# Designing a nanobody against a bacterial HicA family toxin

The target is a HicA family toxin from a bacterial type II toxin-antitoxin system.

Target sequence: MARRFSRKSKDLLKALRRLGYTLHRGRGDHTKVLFIAPCADGSDFKFSFPVDRGEIPEGTFRAMLNQAGGLNEEQLLGALEGTFTETDYRALIASRTRTELLRLTMGRRFRS

Starting nanobody (VHH), numbered sequentially along the chain shown: EVQLVESGGGLVQAGGSLRLSCVASGITLGETVHAWYRQPPGNERDWVATIVKTVTKYADSVKGRFTVSRDNAKNTLYLQMNSLEPEDTATYYCWDWGHKIWGQGTLVTVSS

Modelled complex:
């Protein structure tokens, strides 16, 4: 039976920090997360999005997975458990072209 | 002590093929992200291909003609170059993202 990641902002932020994100105070009650890593051609790609306090609605959570370069729930659980590391995450990003990452992350802007 | 040594460069006629090798020492190639870059005479270093575990990505200019592969038993990264064109003339470099090291390069000259 597949395990589900808790959609609480505190758990998501904890997982993202373990993957190498820095957390910054956003406007109001949200936290802005930031991560920079090279994609397949070696150029840096910036991942940044807000995380509102509390429980994250399902649709917003799915958009955040895409904003992080195409993560899934198993990888987020692995981040909390130490089985999916920052090195693994950087390798995931490096396996994607800039065009692929733009397609994944621009979808959130369209949906919000 | 981490080293990357490229070999296999040389002079080849247009339409020909050549296989470059990058032998790694001090690291295991399967554990990090590796790439091939090239520097045409008088130009900047351009990305050619990246390999992450089993996922490979290519610059548009070489897609379909070049193949990157890895032999873990020999700790060697390969670049198979087919249908070579004069614009493929460059010094080819192996790059290890994890340790941020370059090889010395191997020169490929494609004559018309």
């Amino acid at each position: 039976m597949a395990r589900r990641f808790s959609r609480k902002s505190k758990d998501l932020l904890k997982a993202l920090r373990r993957l190498g994100y820095t957390l910054h105070r956003g406007r109001g009650d949200h936290t802005k997360v930031l991560f920079i890593a090279p994609c397949a051609d070696g150029s840096d790609f910036k991942f940044s999005f807000p995380v509102d306090r509390g429980e994250i609605p399902e649709g917003t959570f799915r958009a955040m997975l895409n904003q992080a370069g195409g993560l899934n729930e198993e990888q987020l659980l692995g981040a909390l458990e130490g089985t999916f590391t920052e090195t693994d995450y950087r390798a995931l990003i490096a396996s994607r072209t800039r065009t692929e990452l733009l397609r994944l992350t621009m979808g959130r802007r369209f949906r919000s | 002590e981490v080293q990357l040594v490229e070999s296999g460069g040389g002079l080849v006629q247009a339409g020909g093929s050549l296989r470059l090798s990058c032998v790694a020492s001090g690291i295991t190639l399967g554990e990090t992200v590796h790439a091939w870059y090239r520097q045409p005479p008088g130009n900047e270093r351009d990305w050619v291909a990246t390999i992450v575990k089993t996922v490979t990505k290519y610059a548009d200019s070489v897609k379909g003609r070049f193949t990157v592969s890895r032999d873990n038993a020999k700790n060697t990264l390969y670049l198979q170059m087919n249908s070579l064109e004069p614009e493929d003339t460059a010094t080819y470099y192996c790059w290890d993202w994890g340790h941020k090291i370059w090889g010395q390069g191997t020169l490929v000259t494609v004559s018309s």

Whether a mutation strengthened, weakened or preserved binding was judged by computation, as were all the structures, and nothing here was measured, so whether any design really binds is unknown.

## 1. Val52 to Thr, Lys57 to Thr and Trp97 to Leu

This design combined two mutations in CDR2, Val52 to Thr and Lys57 to Thr, with one in CDR3, Trp97 to Leu. The result was a large predicted loss, and the starting nanobody remained the reference. There, the binder's Val52 lay against the target's Ala91, Ala94 and Ser95. Lys57 formed a salt bridge with the target's Glu100, and Trp97 covered Pro38, Cys39, Ala40, Gly42 and Ala94. None of the three replacements could be placed reliably against the target. Threonine has no charge to offer Glu100, which probably contributed, but the three effects cannot be separated.

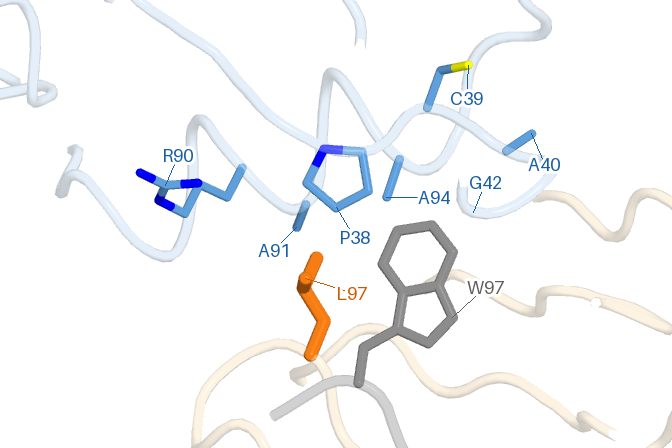
Trp97 to Leu in the binder (old side chain gray, new one orange), with the target's Pro38, Cys39, Ala40, Gly42, Arg90, Ala91 and Ala94 in blue. Each close-up shows one of several predicted models, with close polar atoms joined by dashes; a bond that most other predictions lack is treated as absent in the text.

## 2. Gly98 to Trp

A single CDR3 mutation, Gly98 to Trp, brought a clear predicted gain, and this design became the reference. Glycine has no side chain, and at position 98 it made no lasting contact with the target. The new tryptophan lay against the target's Thr87, Arg90 and Ala91, on a helix. The likely reason for the gain is the broad aromatic surface, which covers part of the target that the binder had left untouched.

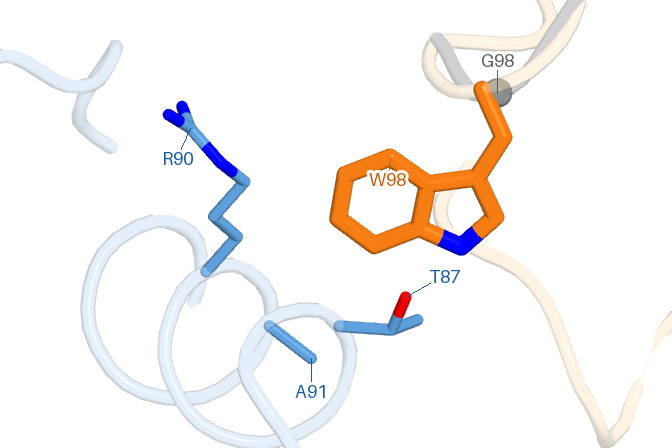
Gly98 to Trp in the binder, with the target's Thr87, Arg90 and Ala91.

## 3. Val55 to Ile, Trp97 to Phe and His99 to Ile

Here Val55 to Ile in CDR2 was joined by Trp97 to Phe and His99 to Ile in CDR3. The modelled interaction became clearly stronger, and all three mutations were carried into the new reference. Ile55 kept the contact that Val55 had made with the target's Ser95. Phe97 still met Pro38, Gly42 and Ala94 but gave up Cys39 and Ala40, while residue 99 had no steady target contact before or after. The contacts therefore do not account for the gain, and it cannot be assigned to any one of the three.

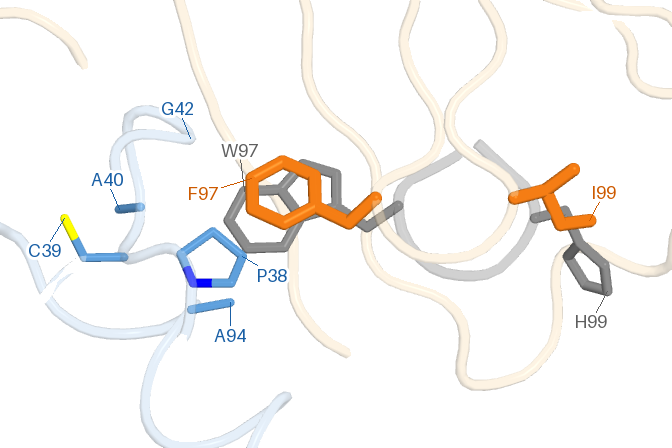
Trp97 to Phe and His99 to Ile in the binder, with the target's Pro38, Cys39, Ala40, Gly42 and Ala94.

## 4. Thr50 to Val, Ile55 to Thr and Lys57 to Arg

Three CDR2 mutations were made together: Thr50 to Val, Ile55 to Thr and Lys57 to Arg. Predicted binding fell sharply, so the reference was unchanged. In the reference, the side chain of Thr50 hydrogen-bonded to the backbone of the target's Ala40, Ile55 touched Ser95, and Lys57 paired with Glu100 while lying along Ala40, Ser95 and Thr97. With the mutations in place, the model gave no dependable position for any of the three. Valine cannot make the hydrogen bond that Thr50 made, a plausible part of the loss, though the shares of the three remain unknown.

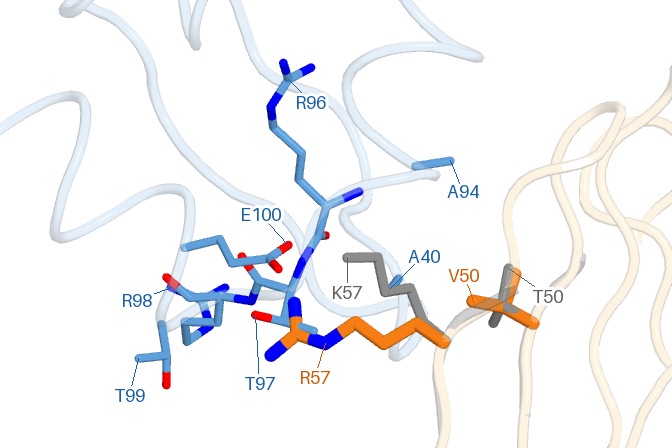
Lys57 to Arg and Thr50 to Val, with the variant laid onto the earlier design's pose and the target's Ala40, Ala94, Arg96, Thr97, Arg98, Thr99 and Glu100 shown.

## 5. Lys57 to Arg

Lys57 to Arg was then tested alone, and it gave a predicted loss, plain but not large. The reference kept its lysine. On paper the arginine looked well placed: it held the salt bridge with the target's Glu100, stayed against Ala40, Ser95 and Thr97, and added a hydrogen bond to the backbone of Ser95. Both side chains are positively charged, so charge does not separate them, and the listed contacts do not explain why arginine fared worse.

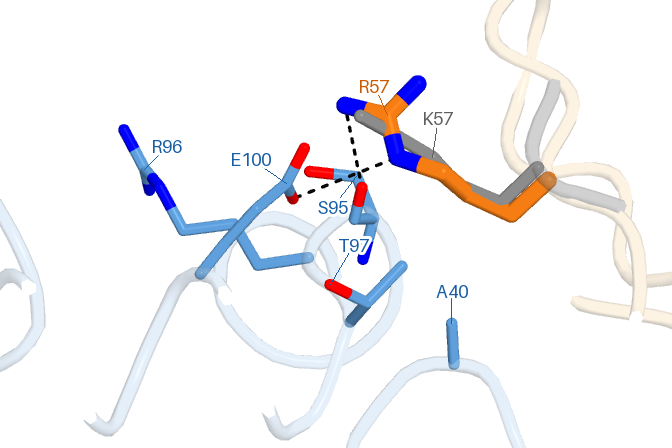
Lys57 to Arg in the binder, with the target's Ala40, Ser95, Arg96, Thr97 and Glu100.

## 6. Lys57 to Tyr

The same CDR2 position was changed from Lys57 to Tyr, with a large predicted loss that left the reference as it was. The lysine had combined a salt bridge to the target's Glu100 with contacts along Ala40, Ser95 and Thr97. The tyrosine could not be positioned with any certainty. It carries no positive charge to pair with Glu100, and this probably accounts for at least part of the drop.

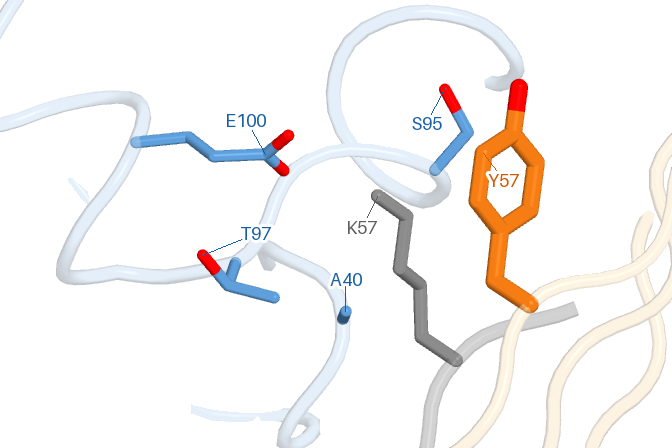
Lys57 to Tyr in the binder, with the target's Ala40, Ser95, Thr97 and Glu100.

## 7. Val52 to Tyr

Val52 to Tyr, also in CDR2, made the modelled interaction much weaker, and the design was not carried forward. Val52 sat against the target's Ala91, Ala94 and Ser95. Tyr52 still reached Ala91 and Ser95 but lost Ala94, and the binder's Trp98 lost its own contact with Ala91. A likely explanation is size: the small valine suits this alanine-rich helical surface, whereas the larger ring seems to disturb its surroundings.

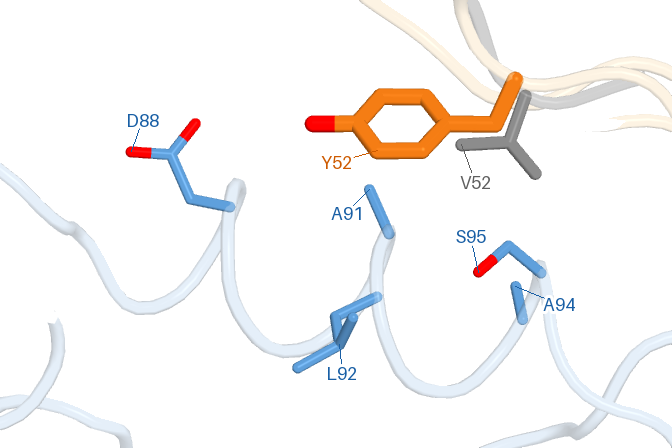
Val52 to Tyr in the binder, with the target's Asp88, Ala91, Leu92, Ala94 and Ser95.

## 8. Phe97 to Tyr

In CDR3, Phe97 to Tyr led to a large predicted loss, so phenylalanine stayed in the reference. Phe97 had rested on the target's Pro38, Gly42 and Ala94; Tyr97 kept Pro38 and Ala94 but not Gly42. The two side chains differ only by a hydroxyl group. Placing that polar group in a mostly apolar contact may carry a cost, although one lost contact seems a thin explanation for so large a change.

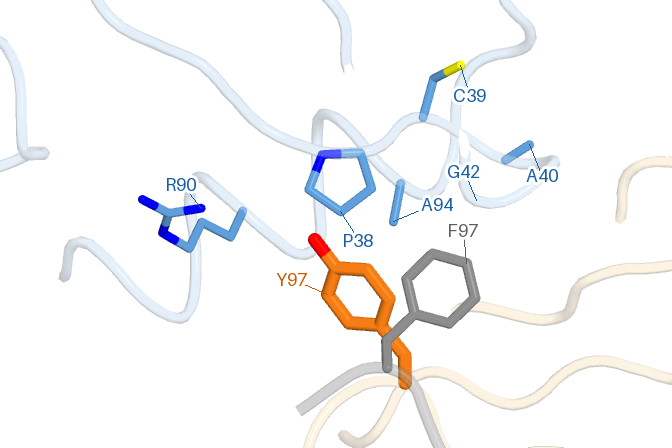
Phe97 to Tyr in the binder, with the target's Pro38, Cys39, Ala40, Gly42, Arg90 and Ala94.

## 9. Thr50 to Glu

Thr50 to Glu put a negative charge in CDR2, and predicted binding dropped steeply. The reference did not change. Thr50 is small, and its side chain both touched the target's Ala40 and hydrogen-bonded to that residue's backbone. No trustworthy placement emerged for the glutamate. Its greater length and its charge both make it a poor substitute for a compact, neutral threonine, which is probably why the arrangement was lost.

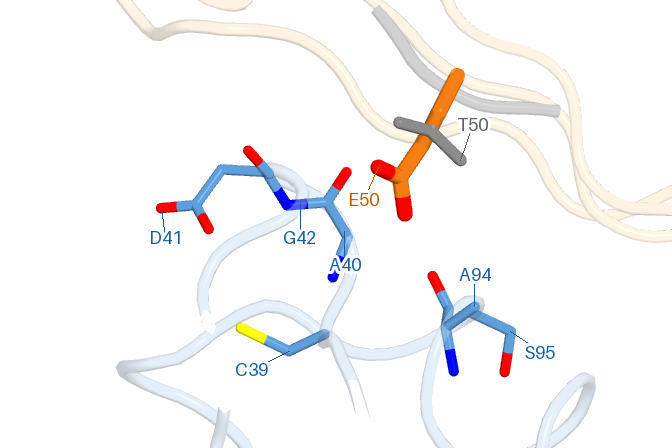
Thr50 to Glu, with the variant laid onto the earlier design's pose and the target's Cys39, Ala40, Asp41, Gly42, Ala94 and Ser95 shown.

## 10. Val33 to Thr

Val33 to Thr, in CDR1, produced a plain predicted loss, and the reference kept its valine. Val33 had been in contact with the target's Ala91 and Ala94. Thr33 retained only a marginal touch on Ala94, and the binder's Trp98 also let go of Ala91. Threonine is close to valine in size but more polar, so the loss probably reflects a poorer match to the two alanines.

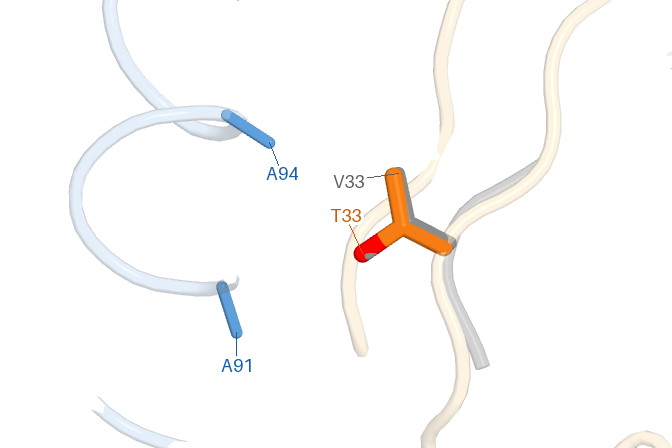
Val33 to Thr in the binder, with the target's Ala91 and Ala94.

## 11. Phe97 to Arg

Phe97 to Arg, in CDR3, was also predicted to weaken binding, by a plain margin, and was not adopted. The arginine side chain hydrogen-bonded to the backbone of the target's Pro38, Cys39 and Ala40, but it lay only against Pro38, leaving Gly42 and Ala94. Elsewhere, the binder's Val33 lost Ala91 and Trp98 lost Arg90. The new hydrogen bonds apparently did not make up for the apolar contact given away.

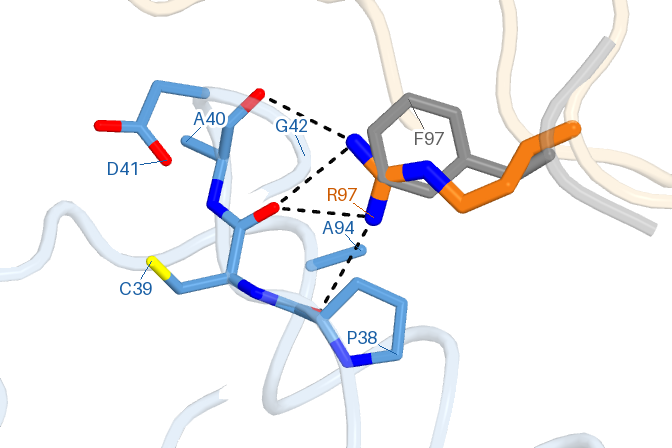
Phe97 to Arg in the binder, with the target's Pro38, Cys39, Ala40, Asp41, Gly42 and Ala94.

## 12. Thr50 to Arg

With Thr50 to Arg in CDR2, the computed interaction became far weaker, and the reference stood. The mutation replaced the threonine that touched the target's Ala40 and hydrogen-bonded to its backbone. The arginine had no well-defined place in the model. It is much larger than threonine as well as charged, and a side chain of that size probably cannot be accommodated where Thr50 sat.

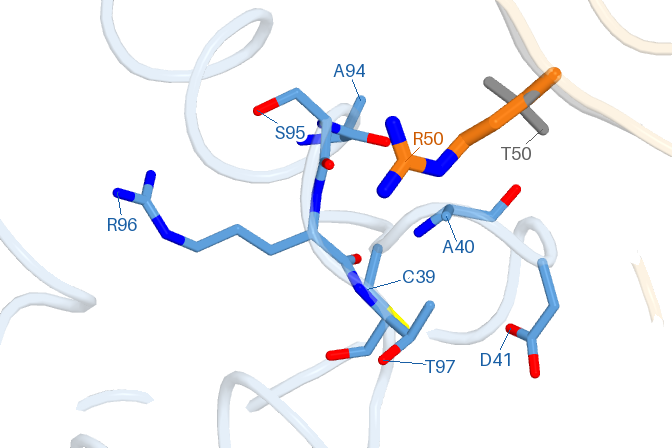
Thr50 to Arg, with the variant laid onto the earlier design's pose and the target's Cys39, Ala40, Asp41, Ala94, Ser95, Arg96 and Thr97 shown.

## 13. His34 to Thr

His34 to Thr, in CDR1, gave a clear predicted gain and became part of the reference. Neither the histidine nor the threonine made a steady contact with the target, so the interface offers no direct explanation. An indirect effect within the nanobody is possible, but the contacts do not show one.

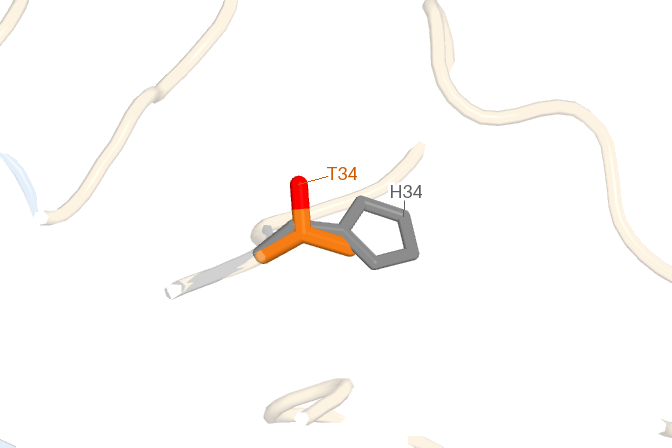
His34 to Thr in the binder, with no target residue close enough to be drawn.

## 14. Trp98 to Leu

Trp98 to Leu, in CDR3, caused a large predicted loss, and the tryptophan was kept. Trp98 had spread over the target's Thr87, Arg90 and Ala91. Leu98 only grazed Thr87 and Arg90 and no longer met Ala91, while the binder's Phe97 picked up Ala40. Leucine is apolar too, so the likely shortfall is the size of its surface, and the extra contact from Phe97 did not compensate.

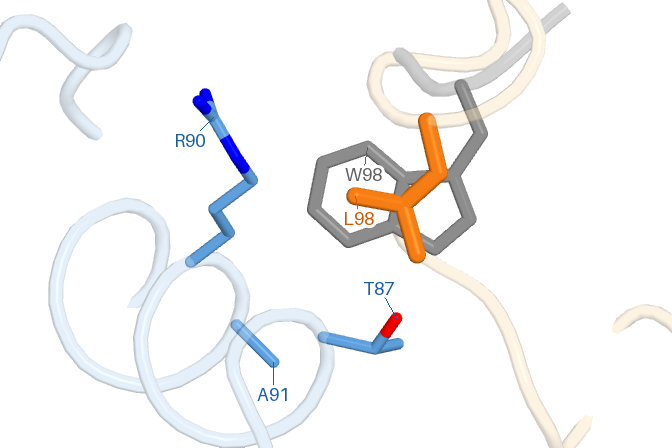
Trp98 to Leu in the binder, with the target's Thr87, Arg90 and Ala91.

## 15. Lys57 to Arg

Lys57 to Arg was tried again in CDR2, now beside Thr34, and again gave a plain predicted loss. Lysine stayed in the reference. Arg57 preserved the salt bridge with the target's Glu100 and the contacts with Ala40 and Thr97. Against Ser95 it exchanged side-chain packing for a hydrogen bond to the backbone. That exchange is unlikely to be the whole reason, because arginine also lost ground in the earlier background, where the Ser95 packing was intact.

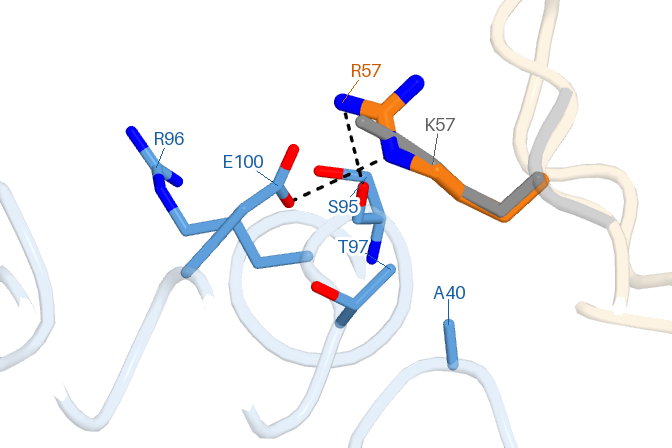
Lys57 to Arg in the binder, with the target's Ala40, Ser95, Arg96, Thr97 and Glu100.

## 16. Lys53 to Arg

Lys53 to Arg, in CDR2, left predicted binding essentially unchanged, and the reference was retained. Lys53 had no steady contact with the target. Arg53 formed a salt bridge with the target's Asp88, but the binder's Val33 lost its contact with Ala91. The two changes may roughly cancel.

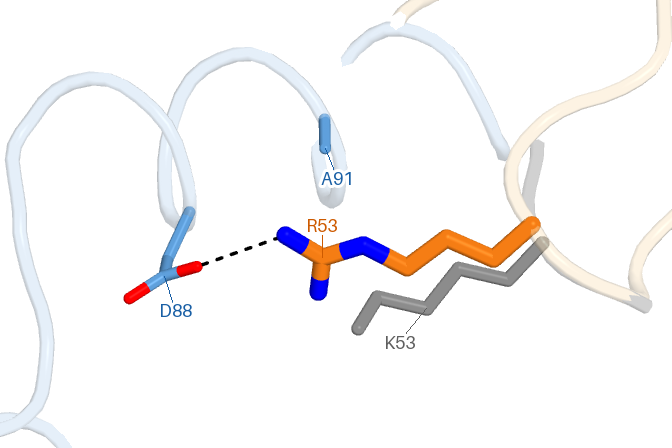
Lys53 to Arg in the binder, with the target's Asp88 and Ala91.

## The final design

The best design overall was the reference that came out of the His34 to Thr mutation. It differs from the starting nanobody by His34 to Thr, Val55 to Ile, Trp97 to Phe, Gly98 to Trp and His99 to Ile, and its predicted gain over that start is large.

Final nanobody: EVQLVESGGGLVQAGGSLRLSCVASGITLGETVTAWYRQPPGNERDWVATIVKTITKYADSVKGRFTVSRDNAKNTLYLQMNSLEPEDTATYYCWDFWIKIWGQGTLVTVSS

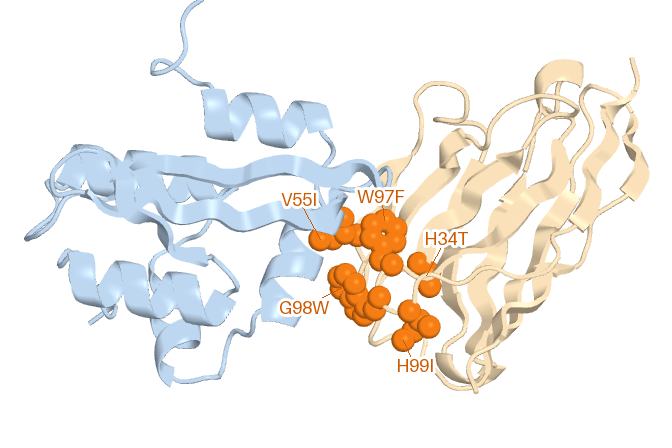
The whole final complex, with the target pale blue, the binder pale orange and the side chains that differ from the start as orange spheres.

## What this target wants from a binder

The predictions favor apolar side chains over the target's helical face around Ala91 and Ala94. Valine served best at positions 33 and 52: threonine at 33 and tyrosine at 52 each lost ground alone, while threonine at 52 was tested only in company. At position 98, a large aromatic is favored to cover Thr87, Arg90 and Ala91; tryptophan outdid both glycine and leucine.

Position 97 faces Pro38, Gly42 and Ala94 and appears to want an apolar aromatic ring. Tyrosine and arginine both weakened the prediction there. Phenylalanine replaced tryptophan only alongside other mutations, so its advantage over tryptophan is unproven.

Position 50 calls for a small, neutral side chain that can hydrogen-bond to the backbone of Ala40. Glutamate and arginine are best avoided; valine failed only in combination, so the case against it is weaker. Position 57 favors lysine, facing Glu100. Charge alone is not enough, since arginine kept the salt bridge and still did worse.

Isoleucine at 55 and 99 is compatible with the best design, but neither was tested alone. Threonine at 34 helped for reasons the contacts do not reveal, and arginine at 53 shows that an added salt bridge need not improve the prediction.